The target is a HEPN domain-containing protein from Thermodesulfobacteriota.

Target sequence: MVYYIRAKSYYRYALDLFKDFSKIKGNPSELQKKAKEIFNLGLKAVWALSYVFPPEKPPEFEELWRKTVESLDPDDVGKLEKIKNVIFFEKPEEEKIIENIRLFLEIIKKVLQPIL

Starting nanobody (VHH), numbered sequentially along the chain: EVQLVESGGGLVQPGGSLRLSCAASGFTDSAKLSSWVRQAPGKGLEWIGEIFSSGRTIYNPSLKSLVTISRDNSKNTLYLQMNSLRAEDTATYYCTAMALQEEDDDYLTLYWGQGTTVTVSS

Here is the predicted structure of the unmutated complex.
Amino acid sequence: MVYYIRAKSYYRYALDLFKDFSKIKGNPSELQKKAKEIFNLGLKAVWALSYVFPPEKPPEFEELWRKTVESLDPDDVGKLEKIKNVIFFEKPEEEKIIENIRLFLEIIKKVLQPIL
Amino acid sequence: EVQLVESGGGLVQPGGSLRLSCAASGFTDSAKLSSWVRQAPGKGLEWIGEIFSSGRTIYNPSLKSLVTISRDNSKNTLYLQMNSLRAEDTATYYCTAMALQEEDDDYLTLYWGQGTTVTVSS
Repeated sequence: MVYYIRAKSYYRYALDLFKDFSKIKGNPSELQKKAKEIFNLGLKAVWALSYVFPPEKPPEFEELWRKTVESLDPDDVGKLEKIKNVIFFEKPEEEKIIENIRLFLEIIKKVLQPIL
Repeated sequence: EVQLVESGGGLVQPGGSLRLSCAASGFTDSAKLSSWVRQAPGKGLEWIGEIFSSGRTIYNPSLKSLVTISRDNSKNTLYLQMNSLRAEDTATYYCTAMALQEEDDDYLTLYWGQGTTVTVSS
């Protein structure tokens, strides 16, 4: 429990940002920016699970992504790839952004539930 | 450079109260999340609670009735109020902050203070 403080801090901040999504409706550019931020925090949370005290500087996105995918159940890998494409490379409607980030957080929560 | 400096530790009698402070400096932006963590002698780290930039707080359920976290943004200072202190609350108390060290939006770092020691003893 105590050993995963950084992983939990990344995850909790992602959840806090998600609670404010309803306040951003009507501003899709800002909503998508926040979605990218939540996505990156989730990847950092999974990366930090490998350490009691992870290195101070997290690695770049490519490495975070690769380590996260390696930690997932096979059923969730395809879902995560689809979410990444929606958030980073499409111009989705606001409802699709919100739904994909909710699904993302459910996938991350599943990874974080067991204590390593 | 980013600095977190705790203060307010010391000797206090059982049943007493104490308010710890954490002064933050050197952030390019406000901390996104700030927390308190403690370590009793010979024990592991124990998370106490967090306050987010939104003002929301969350606490360790076992400590929730004994502690309150607050922040004074005008002084860039985080507080931990502790009440009904017991011998098992003897520990070094650390503050942490998640903030940007650099202008890069993708780099959030978790900073730690050096700690302040609280001793609860007759």

All structures and binding effects described here were computed, not measured.

## Mutant 1: F52R, R56S, T109K

Combining F52R and R56S in CDR2 with T109K in CDR3 was predicted to weaken binding. In the starting nanobody, Phe52 lay against target Arg12, Tyr13 and Asp16, Arg56 formed salt bridges with target Asp16 and Asp20, and Thr109 touched target Glu56. The mutant could not be placed reliably, and no single substitution could be blamed.

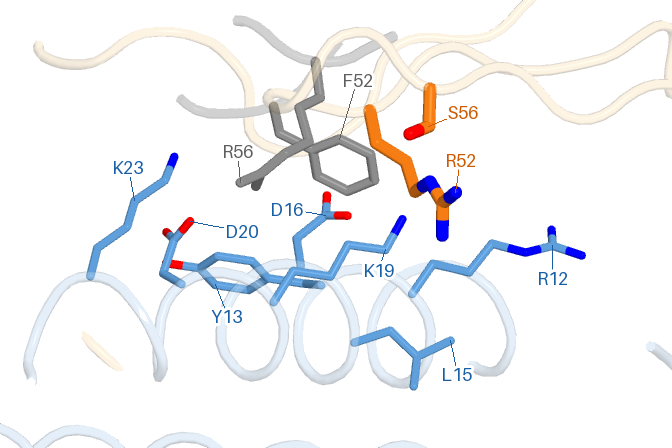
F52R and R56S near target Arg12, Tyr13, Asp16 and Asp20, with old side chains in gray, new ones in orange and target residues in blue. Throughout, dashed lines are the polar contacts of just the one model drawn; some don't hold up in repeat predictions, and the text doesn't count them.

## Mutant 2: F52R

On its own, F52R also reduced predicted binding relative to the start. No dependable structure emerged, but replacing an aromatic ring with a positive charge beside target Arg12 plausibly cost packing and added repulsion.

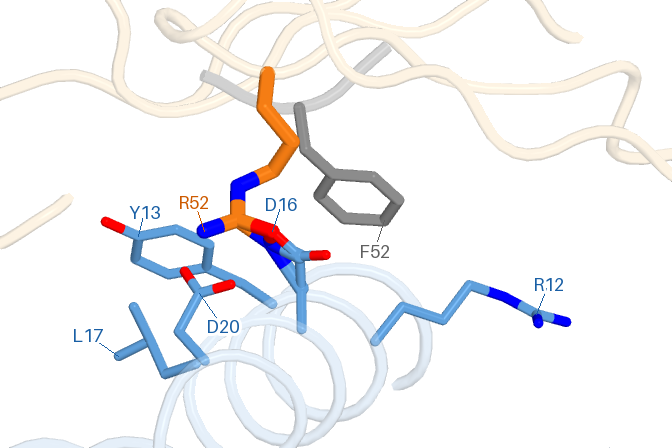
F52R beside target Arg12, Tyr13 and Asp16.

## Mutant 3: T109W

With T109W in CDR3, predicted binding was essentially unchanged. Threonine had touched target Glu56, whereas tryptophan rested on target Pro54. The larger side chain apparently traded one contact for another, and the starting design was kept.

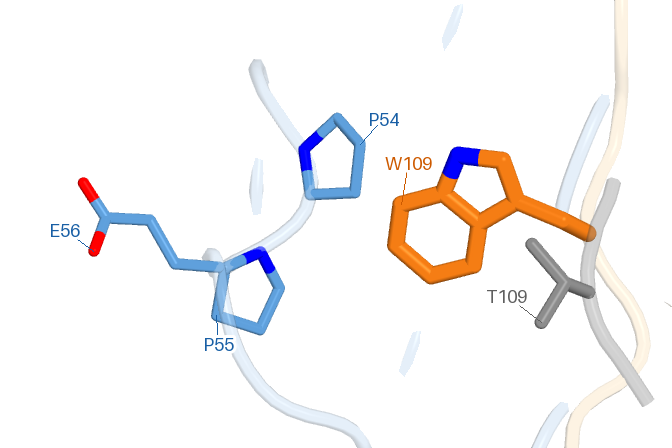
T109W with target Pro54, Pro55 and Glu56.

## Mutant 4: S54H

The CDR2 substitution S54H made the modelled interface deteriorate. Serine had hydrogen-bonded to target Asp16. Histidine may have been unable to match that geometry, although its placement was too uncertain to tell.

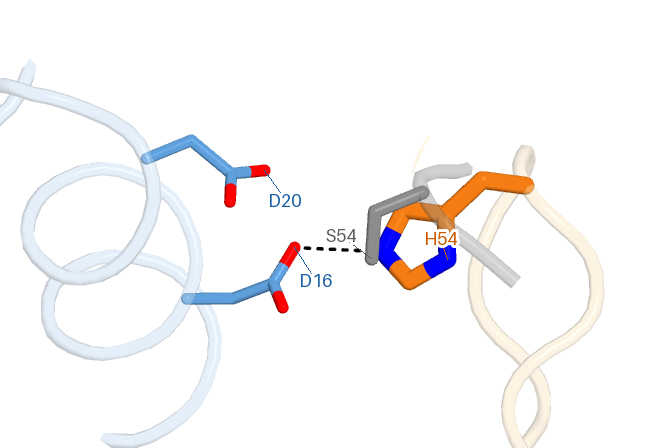
S54H near target Asp16 and Asp20.

## Mutant 5: M98L, Y107D

Together, M98L and Y107D in CDR3 were predicted to strengthen binding, giving a new best design so far. Leu98 covered the same target residues as methionine had: Ser9, Tyr10 and Tyr13. Asp107 only grazed target Lys57 and Pro58, where tyrosine had packed.

Elsewhere, framework Leu45 and Trp112 gained contacts with the target's N-terminus, while binder Ile58 left target Arg12 and binder Arg56 lost its hydrogen bond to the target backbone. The less flexible leucine may suit the tyrosine-rich helix face, but neither substitution was tested alone.

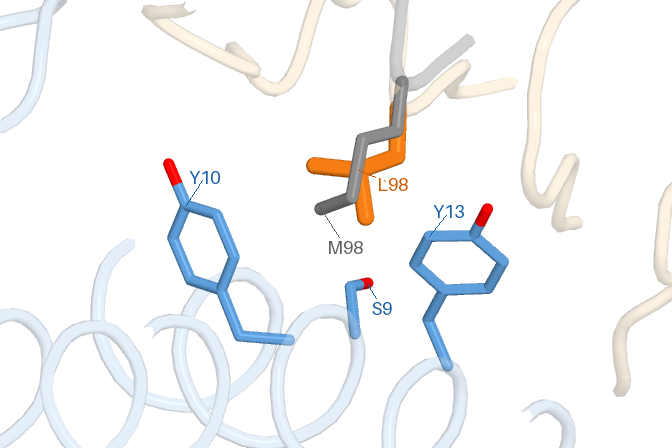
M98L against target Ser9, Tyr10 and Tyr13.

## Mutant 6: R56S

Introducing R56S into CDR2 of mutant 5 reduced predicted binding. Arginine had formed a salt bridge with target Asp16 and leaned on target Lys19, despite their like charges. Serine made no lasting contact, which probably left Asp16 short of a good polar partner.

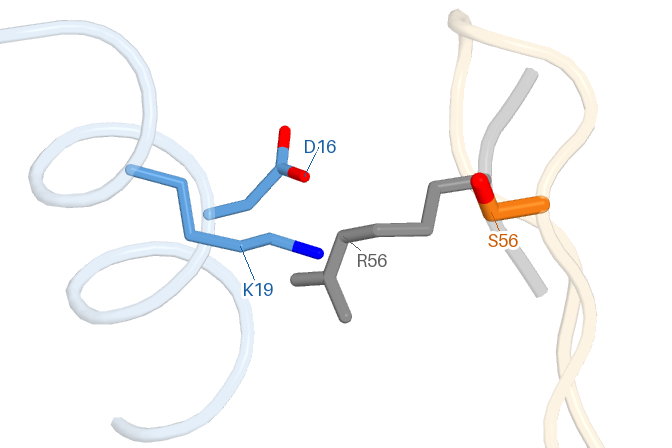
R56S with target Asp16 and Lys19.

## Mutant 7: S54L, L98I, D107R

S54L in CDR2, with L98I and D107R in CDR3, was predicted to weaken binding greatly. The complex could not be modelled with confidence, leaving several possible causes. Leucine put a nonpolar group near target Asp16, isoleucine changed the shape presented to target Tyr10 and Tyr13, and arginine brought positive charge toward target Lys57.

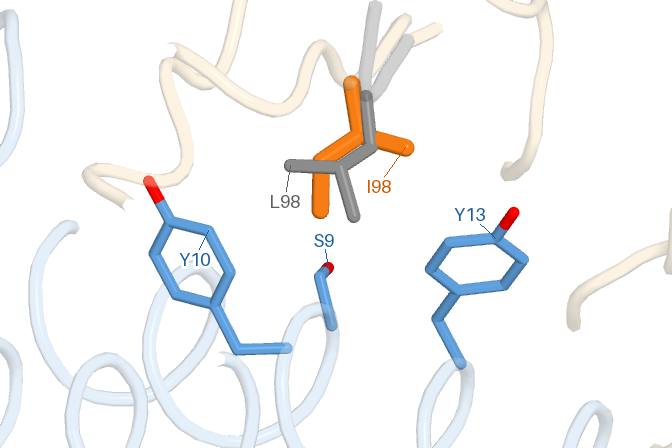
L98I, overlaid on the earlier design's pose, with target Ser9, Tyr10 and Tyr13.

## Mutant 8: D107F

After D107F in CDR3, the modelled interface deteriorated relative to mutant 5. Phenylalanine packed against target Lys57 and Pro58, which aspartate had hardly reached, so the contacts did not explain the loss.

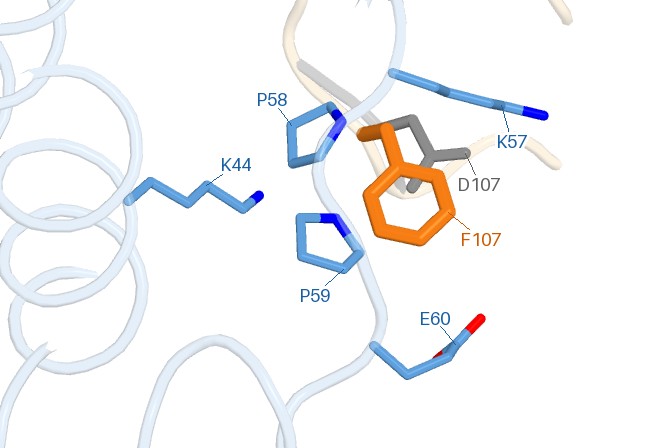
D107F near target Lys44, Lys57 and Pro58.

## Mutant 9: S54Y, R56Q, L108A

S54Y and R56Q in CDR2, plus L108A in CDR3, improved predicted binding, and all three were carried forward. Ser54 had by now only brushed target Asp16, whereas Tyr54 both packed against it and hydrogen-bonded to it. Gln56 gave up arginine's salt bridge and found no stable partner. Leu108 had touched target Tyr13 and made a backbone hydrogen bond to target Tyr10, but the Ala108 backbone bonded to target Lys44 instead.

The nanobody also shifted. Framework Leu45 and Tyr94 met target Phe53, and framework Trp47 met target Ile5, while binder Phe52 left target Arg12 and Tyr13. Tyrosine may have taken over arginine's role at Asp16, though the gain could only be credited to the combination.

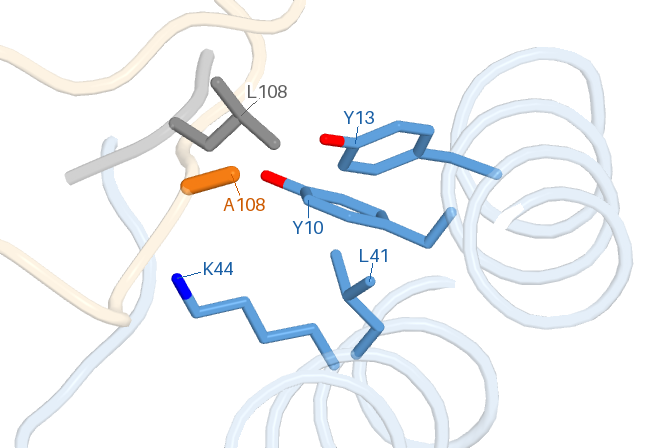
L108A among target Tyr10, Tyr13, Leu41 and Lys44.

## Mutant 10: Y54T

Y54T in CDR2 sharply reduced predicted binding compared with mutant 9, and no reliable arrangement was found. Threonine keeps a hydroxyl group, but it probably lacked the reach and flat surface with which tyrosine engaged target Asp16.

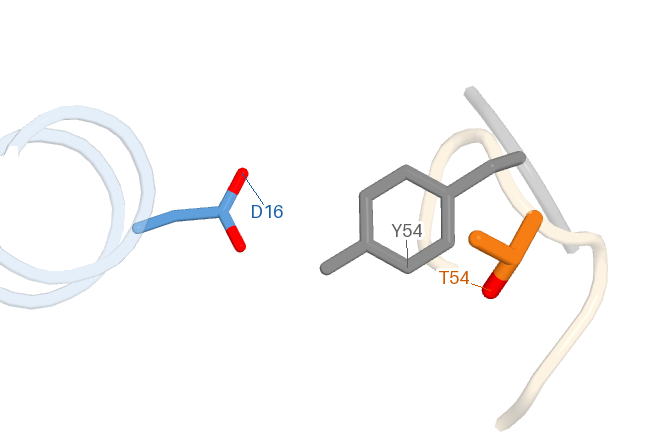
Y54T, overlaid on the earlier design's pose, beside target Asp16.

## Mutant 11: D107Y

D107Y, which restored the starting CDR3 residue, was predicted to strengthen binding and gave the best design so far. In the shifted pose, Asp107 had formed a salt bridge with target Lys44, while tyrosine only skimmed target Asn40 and Lys44. These contacts did not account for the gain. Phenylalanine had fared differently here in mutant 8, but both the side chain and the pose differed.

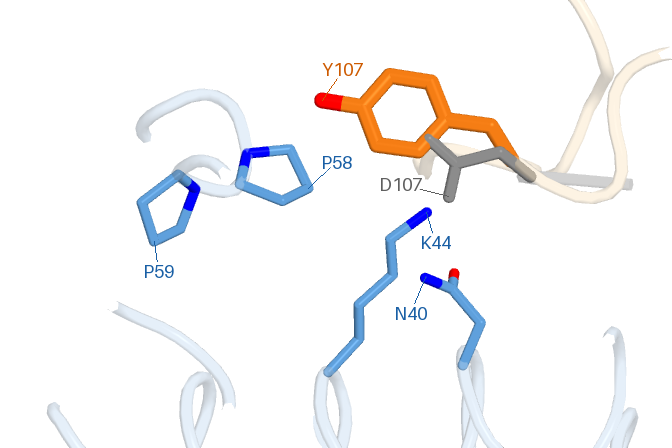
D107Y near target Asn40, Lys44 and Pro58.

## Mutant 12: A108L

When A108L was made in CDR3 of mutant 11, the modelled interface deteriorated markedly. Leucine kept the backbone hydrogen bond to target Lys44 and added contacts with target Tyr13 and Leu41. However, framework Leu45 and Tyr94 lost target Phe53, and binder Glu50 no longer packed against target Arg12. This suggested that a small residue at 108 lets the framework settle onto the target.

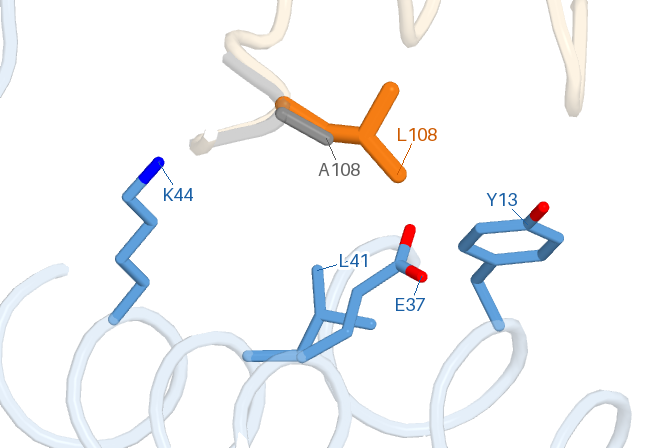
A108L with target Tyr13, Leu41 and Lys44.

## Mutant 13: K32F, L98V, D106N

With K32F in CDR1 and L98V and D106N in CDR3, predicted binding fell steeply, and the mutant had no well-defined position on the target. Beforehand, Lys32 had lain against target Tyr13, Leu98 had covered target Tyr10 and Tyr13, and Asp106 had scarcely reached target Glu37. Disturbed packing around the two tyrosines was a plausible cause, though the effects were not separated.

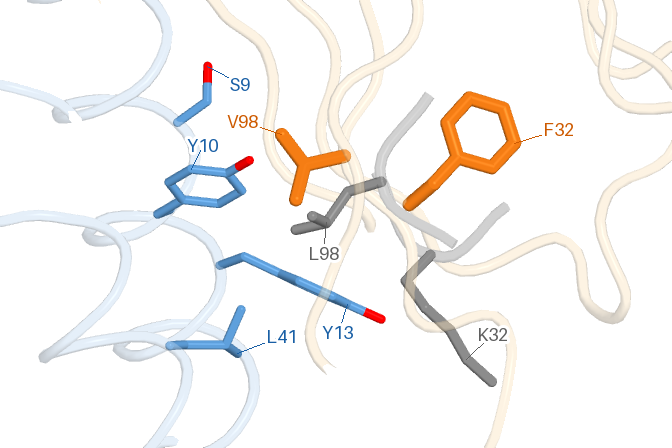
L98V and K32F around target Ser9, Tyr10 and Tyr13.

## Mutant 14: E50V, Q56R, A108L

E50V and Q56R in CDR2, combined with A108L in CDR3, were predicted to weaken binding substantially. No trustworthy complex emerged. Valine could not preserve the salt bridge from binder Glu50 to target Arg12, but A108L had already been costly alone and might explain much of the loss.

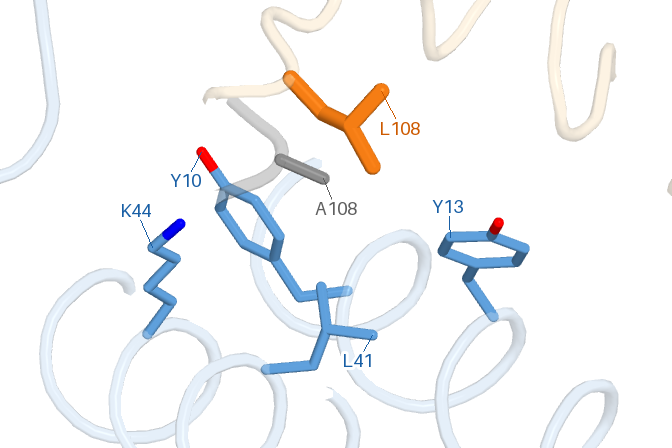
A108L near target Tyr10, Tyr13, Leu41 and Lys44.

## Mutant 15: E50V, Y54S, Q56R

Three CDR2 substitutions, E50V, Y54S and Q56R, left predicted binding greatly reduced and the pose uncertain. They removed both the acid paired with target Arg12 and the tyrosine that hydrogen-bonded to target Asp16 and Lys19. Restoring binder Arg56, useful in the earlier pose, apparently could not compensate.

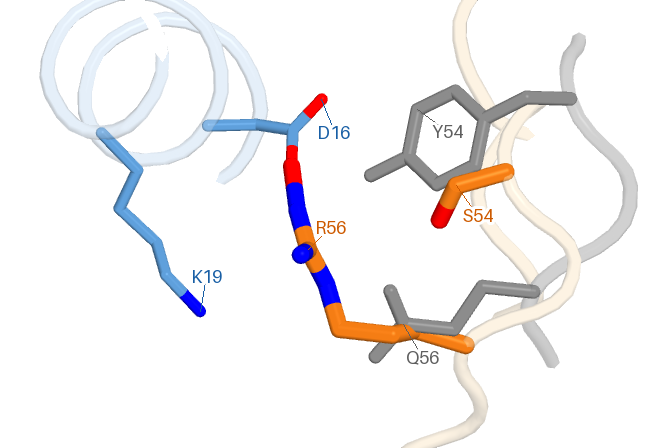
Q56R and Y54S beside target Asp16 and Lys19.

## Mutant 16: Y107F, L110W

Pairing Y107F with L110W in CDR3 made the modelled interface deteriorate severely. Tyr107 had made little contact, whereas Leu110 had nestled against target Arg6, Ser9 and Tyr10, with a backbone hydrogen bond to Tyr10. Tryptophan may have been too bulky there, but without a reliable structure or separate mutants, the lost hydroxyl at 107 could not be ruled out.

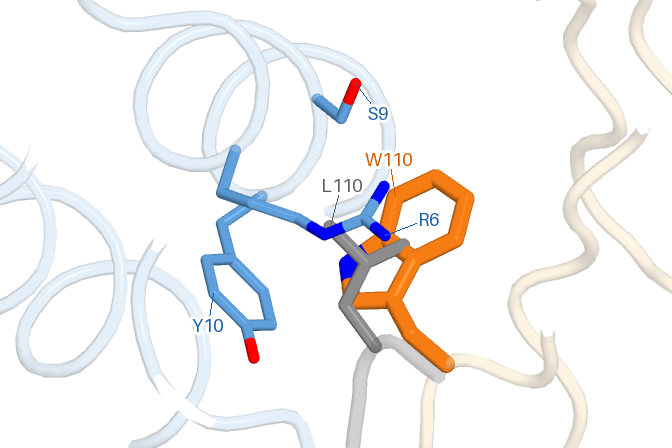
L110W against target Arg6, Ser9 and Tyr10.

## What the target wants from a binder

Mutant 11 was the best design overall, differing from the start by S54Y, R56Q, M98L and L108A. Its predicted binding was greatly improved over the start, and its interface was modelled with moderate confidence.

Final sequence: EVQLVESGGGLVQPGGSLRLSCAASGFTDSAKLSSWVRQAPGKGLEWIGEIFSYGQTIYNPSLKSLVTISRDNSKNTLYLQMNSLRAEDTATYYCTALALQEEDDDYATLYWGQGTTVTVSS

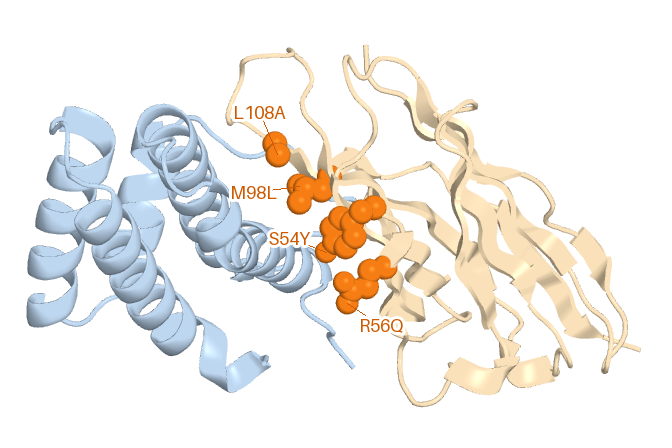
The final complex, with the target in pale blue, the binder in pale orange and side chains that differ from the start as orange spheres.

The predictions favor a binder that covers the target helix from Ile5 to Lys19. In CDR2, that means an acid at 50 facing target Arg12, an aromatic ring at 52, and tyrosine at 54 reaching target Asp16 and Lys19. With that tyrosine present, arginine at 56 appears dispensable.

In CDR3, they favor medium-sized hydrophobic side chains at 98 and 110 around target Tyr10, tyrosine over aspartate at 107 in the final pose, and a small residue at 108 whose backbone bonds to target Lys44. Framework Leu45, Trp47, Tyr94 and Trp112 supply hydrophobic surface for target Ile5 and Phe53.

The predictions argue against arginine at binder position 52, a short replacement for Tyr54, and leucine at 108. Less certainly, because these came only in combinations, they also disfavor losing Glu50, β-branching at 98 and tryptophan at 110.